Mutating a minibinder against an archaeal DtxR-family regulator

The target is a Mn-dependent transcriptional regulator of the DtxR family, from Archaea.

Target sequence: MDVTETEARYLKIIYRKKHEEGREVNTTGLADSLDVSPGTVTETLQKLDKKDYLNYEPYHGVKLTKIGKEKSKKLLRKHRILETFLVGLLDYKEVEACQEACTLDYHISENVINSICSLLGHPEKCPCGKYIFKNPKKS

Starting binder sequence: SRPLKRIAYRLLEAIKNLTGEDDPSAEEIVEELFEEAEKNASDEKDAAKIIIKLIDIVISLYRQAQQ

The two are predicted to dock like this:
């Protein structure tokens, strides 16, 4: 079962915190990051757990499954290619590019993202210095 | 609608710079499409389609310029 736009936002944040920053992820930190109540965070984590994207245990935190990690990488790839496009070709500042890429990345197909990536010369990092994941199963 | 409309106008400006033409009807068309999208319950989805079409145009223009 696929993720909603809100759930995709959770997966991207959880992946960044756990796998790129080496930080623990708890409901309070997610609530702060997403500007929502802890109750809303719990509901969303439970939905993602039911979909097998992560395992959520109260007081023990959140752990992405293999499927959750792969989905998160695909979502972050879309986001980071869009950020690079907005900064590099449309003169966005980095903070603005991050914010506006979040409104668009969920809706863009892999084919459009791959075309943008090719136009940009297959960048390895976005303007913020984060890794742009390779297109899985196609390289 | 407001963040996606800003992206649309930035894309139109990129098209203007790449073609050297300022087509005021293009801005009117974008404005009308976003007004239509705002009337629908699927505002974000319809707005994203507009952005994707503009992105395709920009990609095509950049590729032509590289040839």

Every structure and effect described here comes from a computed prediction of the interface, not from measurement.

Step 1. The starting binder is the first parent, meaning the best design so far. I7L replaces its Ile7, in helix 1, which rests against target Glu100. When I7L is introduced, predicted binding declines. Leu7 meets target Tyr92 instead, and binder Pro3 loses target Thr103. Moving the side chain's branch point may shift how this helix sits.

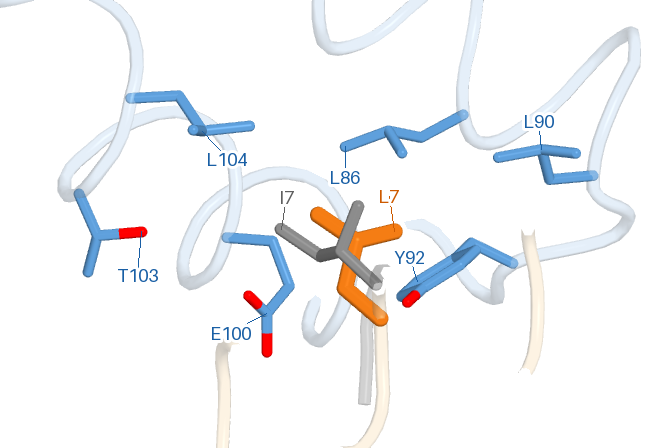
I7L near target Tyr92, Glu100 and Thr103, with the old side chain gray, the new one orange and target residues blue. In every panel, a dashed line is a polar contact in that particular model; the discussion ignores those that don't recur across predictions.

Step 2. I51L, I55M and Y62F alter helix 3, where Ile51 touches target Leu104, Ile55 touches target Phe85 and Ile116, and Tyr62 touches target Leu89 and Leu119. The changes seem to hurt predicted binding badly. No reliable binding position emerges. All three replacements are hydrophobic, which suggests that hydrophobicity alone is not enough.

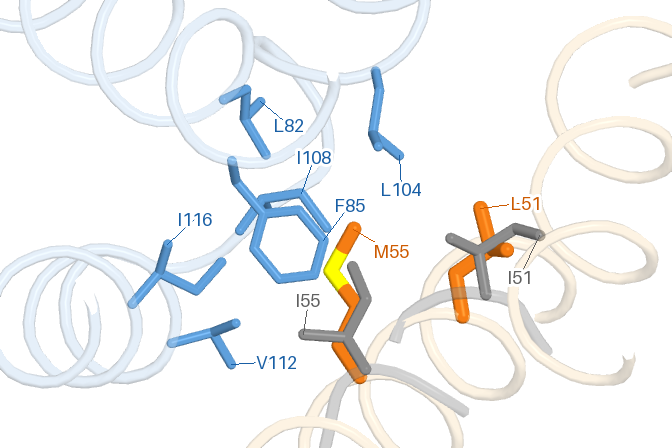
I55M and I51L with target Phe85, Leu104 and Ile116.

Step 3. I59T puts a smaller, more polar residue in helix 3, where Ile59 contacts target Ser115, Ile116 and Leu119. With this mutation, the modelled complex is weaker. Thr59 keeps Ser115 and Leu119 but loses Ile116. Binder Pro3 and Leu4 also leave target Thr103, and binder Arg6 loses its salt bridge to target Glu100, suggesting that helix 1 loosens too.

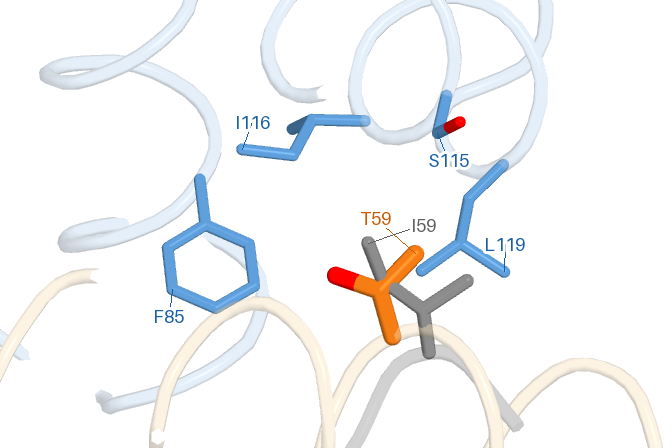
I59T with target Ser115, Ile116 and Leu119.

Step 4. P3R, I7L and D56E come together. Binder Pro3 touches target Thr103 and binder Ile7 touches target Glu100, while Asp56, in helix 3, has no steady partner. This variant is predicted to perform better than the parent, and replaces it. Arg3 forms a salt bridge with Glu100, displacing that of binder Arg6, and hydrogen-bonds to Thr103. Leu7 meets target Leu86 and Tyr92, and the longer Glu56 reaches target Val112. Binder Glu44 gains target Thr103, and binder Lys45 and Ile52 gain target His107. Since I7L alone is unfavorable, the gain probably depends on one or both of its companions.

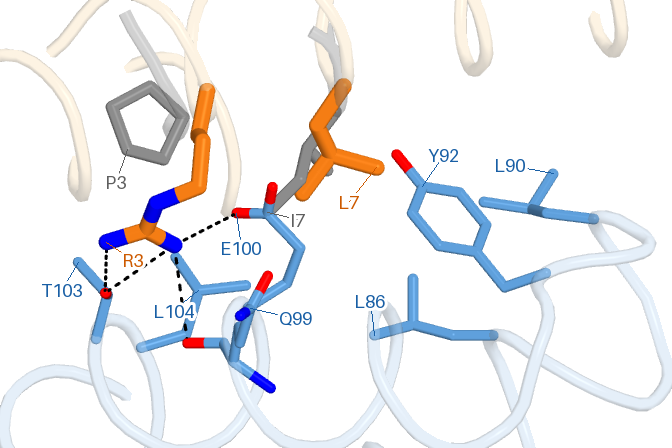
I7L and P3R with target Leu86, Tyr92, Glu100 and Thr103.

Step 5. R3K, L11P and K45V change Arg3, bonded to target Glu100 and Thr103; Leu11, against target Phe85 and Leu90; and Lys45, against target His107. When they enter the parent, predicted binding declines sharply. Lys3 only grazes Thr103, Pro11 keeps only Leu90, and Val45 retains His107. Binder Leu4 and Leu7 lose packing, although new polar contacts appear elsewhere. Proline probably distorts helix 1, and the missing Glu100 salt bridge may add to the cost.

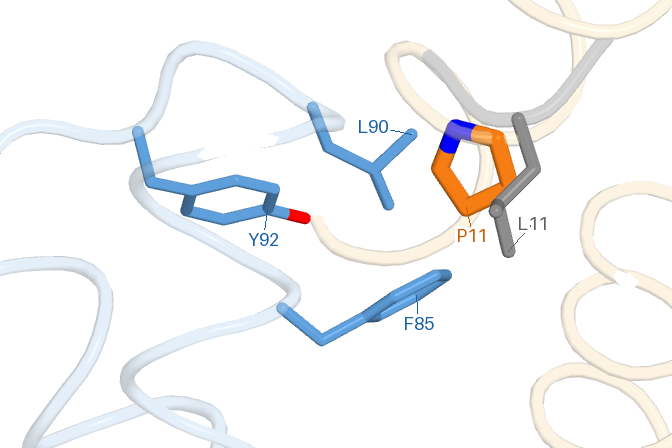
L11P with target Phe85, Leu90 and Tyr92.

Step 6. I52L swaps isomers in helix 3, where Ile52 lies against target His107 and Ile108. In the prediction, the change hurts greatly. Leu52 keeps both partners, while binder Lys45 loses His107. So small a difference in contacts hardly explains the drop, though isoleucine's shape may matter here.

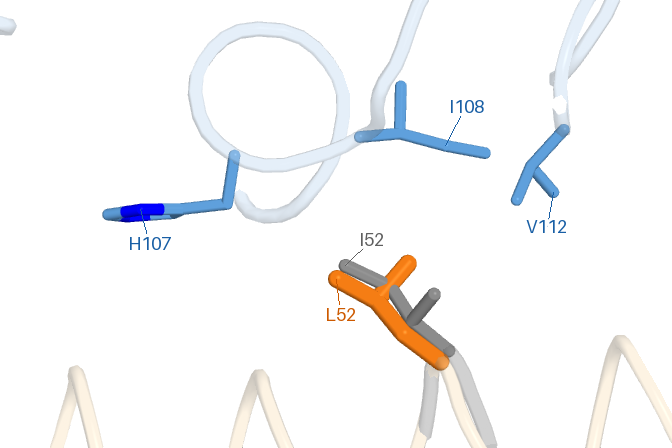
I52L with target His107, Ile108 and Val112.

Step 7. A14I, I51M and Q66F alter Ile51, which touches target Leu104, and two peripheral residues, Ala14 and Gln66, which brush target Leu90 and Leu119 respectively. When they are introduced, the computed complex is much weaker. Ile14 settles against Leu90, Met51 moves to target Glu100, and Phe66 finds no lasting partner. Binder Leu4 loses target Thr103 and Leu104, and binder Leu7 loses target Leu86. Poorer coverage of Leu104 may be part of the cause.

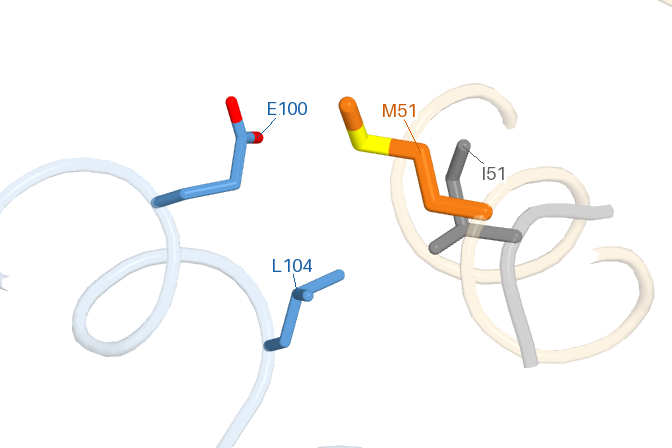
I51M with target Glu100 and Leu104.

Step 8. E44D and E56D shorten two acidic side chains, and Q66K adds a positive charge. Binder Glu44 touches target Thr103 near the like-charged target Glu5, while Glu56 touches target Val112 and Gln66 skims target Leu119. The variant is predicted to perform far worse than the parent. It cannot be placed reliably on the target, so lost reach in the shorter side chains is only a possible reason.

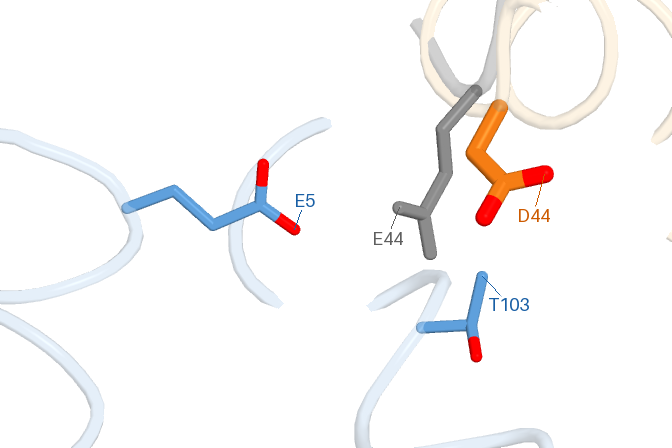
E44D with target Glu5 and Thr103.

Step 9. I55Q, V58Y and Y62K all fall in helix 3. Ile55 contacts target Phe85 and Ile116, Val58 also contacts Phe85, and Tyr62 contacts target Leu89 and Leu119. With these in the parent, predicted binding falls steeply. The arrangement of the complex becomes uncertain. A polar glutamine or a bulky tyrosine may fit poorly beside the nonpolar ring of Phe85.

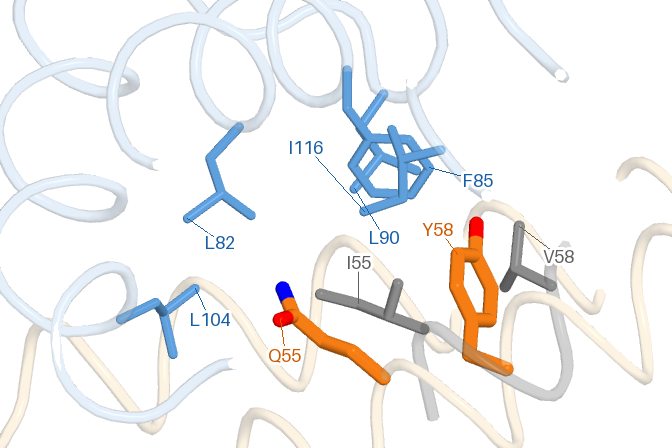
I55Q and V58Y, laid onto the parent's pose, with target Phe85 and Ile116.

Step 10. I59T returns, now in the parent from step 4, where Ile59 still touches target Ser115, Ile116 and Leu119. The change seems to help predicted binding, and it is carried forward. Thr59 keeps all three partners. Binder Arg63 gains a hydrogen bond to Ser115 and contact with Leu119, and binder Leu7 gains target Glu100, although binder Leu4 loses target Leu104. The contrast with step 3 shows that a mutation's effect depends on its background. Perhaps the step 4 mutations hold the binder where a smaller residue fits well.

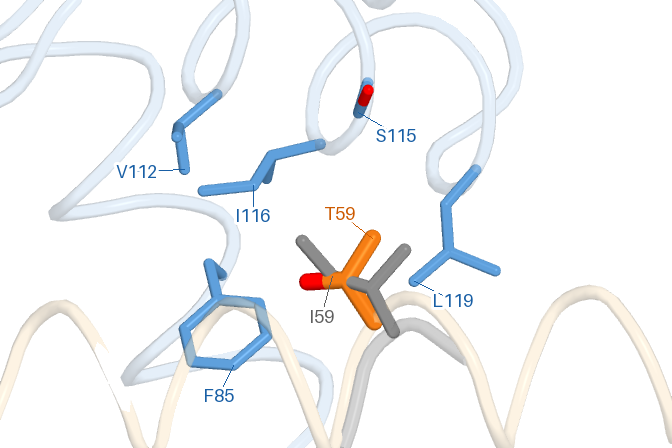
I59T with target Val112, Ser115, Ile116 and Leu119.

Step 11. R3K, T59N and Q66M replace Arg3, bonded to target Glu100 and Thr103; Thr59, against target Ser115, Ile116 and Leu119; and Gln66, at the edge of Leu119. With these mutations, the complex is expected to be far weaker. No dependable pose is available to explain it. R3K also appears in step 5, hinting that lysine cannot reproduce arginine's bonds, but neither step isolates it.

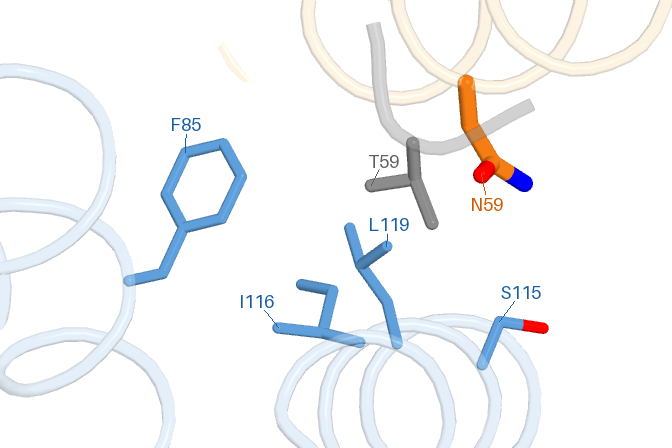
T59N, laid onto the parent's pose, with target Ser115, Ile116 and Leu119.

Step 12. E44T, K45T and T59M alter Glu44, beside target Thr103; Lys45, beside target His107; and Thr59, beside target Ser115, Ile116 and Leu119. Against the target, this variant is computed to perform worse than the parent. Thr44 scarcely reaches Thr103, while Thr45 and Met59 keep their partners. Binder Leu7 loses target Glu100 and binder Arg63 loses Leu119. Shorter reach at position 44 or extra bulk at 59 could be responsible.

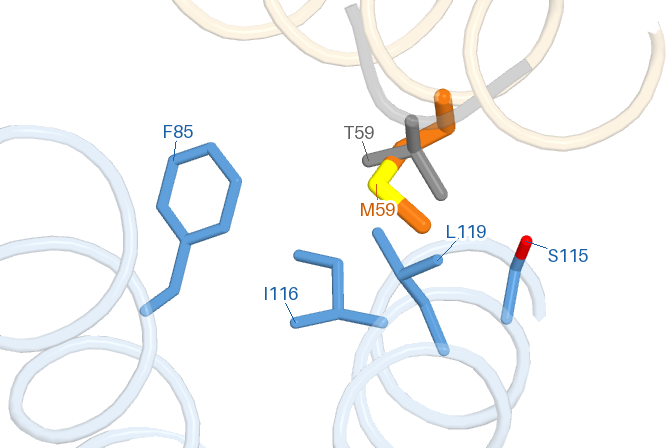
T59M with target Phe85, Ser115, Ile116 and Leu119.

Step 13. I52L is repeated in the parent carrying Thr59, where Ile52 still touches target His107 and Ile108. When it is introduced, predicted binding again declines sharply. Leu52 retains both contacts, but binder Lys45 loses His107 and binder Arg63 loses target Leu119. The same result in two backgrounds suggests that this site needs isoleucine's branching close to the backbone.

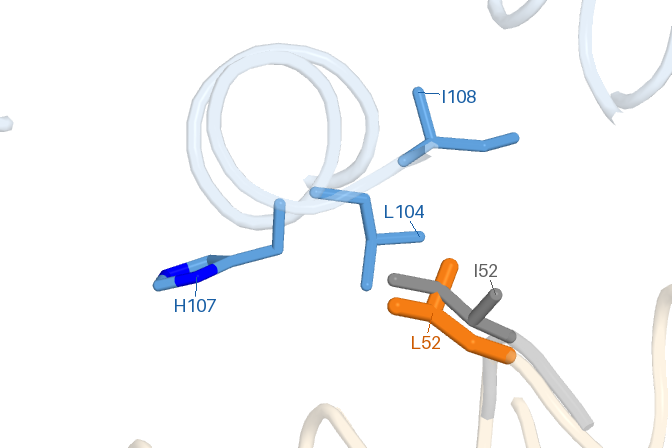
I52L with target Leu104, His107 and Ile108.

Step 14. L4M, L7G and Y62F change Leu4, against target Thr103; Leu7, against target Leu86, Tyr92 and Glu100; and Tyr62, against target Leu89 and Leu119. The combination seems to hurt predicted binding severely. The binder has no well-defined placement. Glycine removes a well-packed side chain and tends to destabilize helices, making it a plausible but unproven cause.

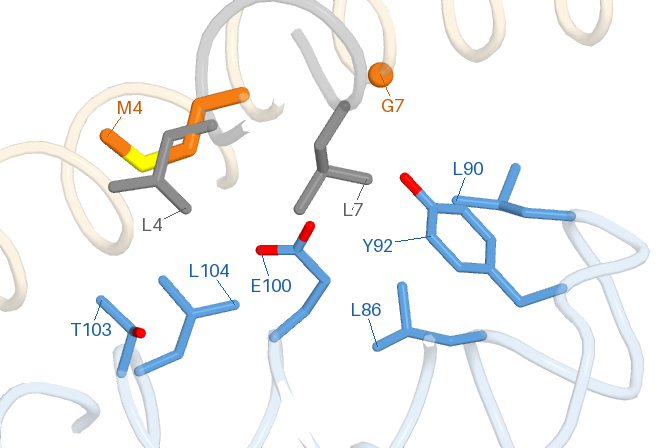
L7G and L4M, laid onto the parent's pose, with target Leu86, Tyr92, Glu100 and Thr103.

Step 15. K45S, A48I and R63L lie along helix 3. Lys45 and Ala48 touch target His107, while Arg63 hydrogen-bonds to target Ser115 and touches target Leu119. When they are introduced, the modelled complex is about as tight as before, and the parent stays. Ser45 loses its contact, Ile48 adds target Thr103, and Leu63 keeps only Leu119. Binder Gln66 gains a hydrogen bond to the Leu119 backbone, while binder Leu7 loses target Leu86 and binder Glu44 loses Thr103. Gains and losses appear to cancel.

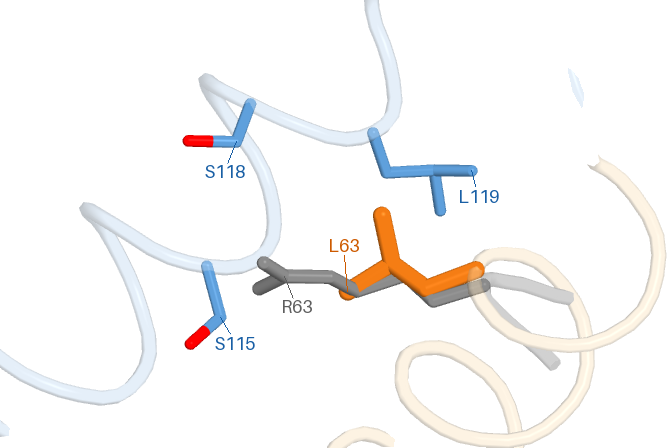
R63L with target Ser115, Ser118 and Leu119.

Step 16. R10V, L11I and Y62P span both contacting helices. Binder Arg10 hydrogen-bonds to the backbone of target Leu90 and lies against target Tyr92, Leu11 touches target Phe85 and Leu90, and Tyr62 touches target Leu89 and Leu119. The variant is predicted to perform far worse than the parent. Its contacts cannot be assigned with confidence. Valine has no side-chain hydrogen-bond donor and proline may disrupt helix 3, so either could contribute.

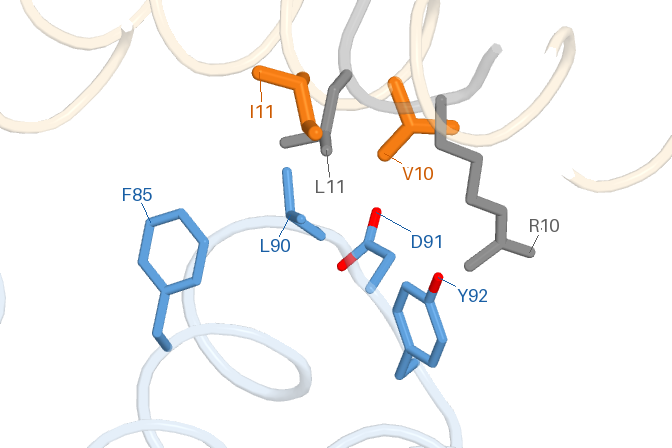
R10V and L11I with target Phe85, Leu90 and Tyr92.

Step 17. I51V, Y62K and R63L replace Ile51, against target Leu104; Tyr62, against target Leu89 and Leu119; and Arg63, which contacts target Ser115 and Leu119. When they enter the parent, predicted binding improves, and all three are kept. Val51 retains Leu104, which binder Leu4 now regains. Lys62 touches both leucines, presumably through its hydrocarbon stem, and Leu63 contacts Leu119 without the Ser115 hydrogen bond. The smaller valine may make room for Leu4, but no single mutation can be credited.

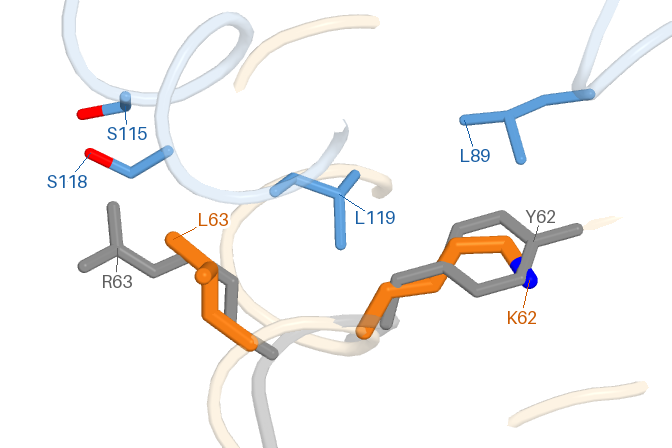
R63L and Y62K with target Leu89, Ser115 and Leu119.

The best design is that of step 17, carrying P3R, I7L, I51V, D56E, I59T, Y62K and R63L. It is predicted to bind far better than the starting binder, with a confidently modelled interface.

Final binder sequence: SRRLKRLAYRLLEAIKNLTGEDDPSAEEIVEELFEEAEKNASDEKDAAKIVIKLIEIVTSLKLQAQQ

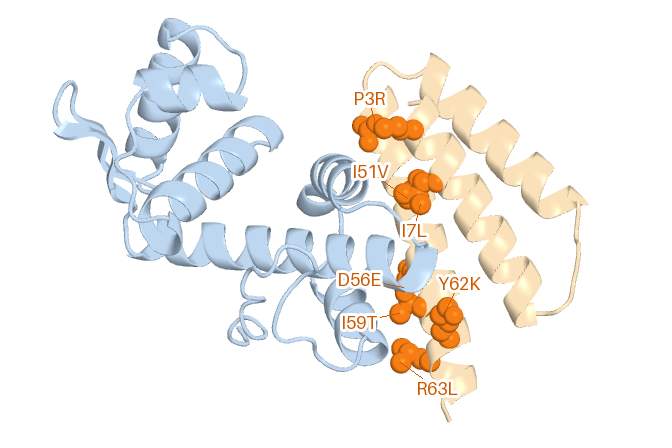
The whole final complex, with the target pale blue, the binder pale orange and side chains that differ from the start as orange spheres.

The predictions favor a binder that covers the target's hydrophobic surface with helices 1 and 3 and adds a few polar anchors. In helix 1, they favor Arg3 for target Glu100 and Thr103, and retain Arg10 for the backbone of target Leu90. Leucines at binder positions 4, 7 and 11 cover target Leu104, Leu86, Tyr92, Phe85 and Leu90, though Leu7 is favored only in combination.

In helix 3, the predictions favor side chains that branch near the backbone: Val51 on target Leu104, Ile52 on target His107 and Ile108, Ile55 on target Phe85 and Ile116, and Thr59 on target Ser115, Ile116 and Leu119. Thr59 helps only once the step 4 mutations are present. Around these, long side chains at binder positions 44, 45 and 56 reach target Thr103, His107 and Val112, while binder Lys62 and Leu63 cover target Leu119.

The clearest substitution to avoid is leucine at binder position 52. Evidence from combined mutations also argues against proline or glycine within the contacting stretches of helix, lysine at position 3, and replacing Ile55.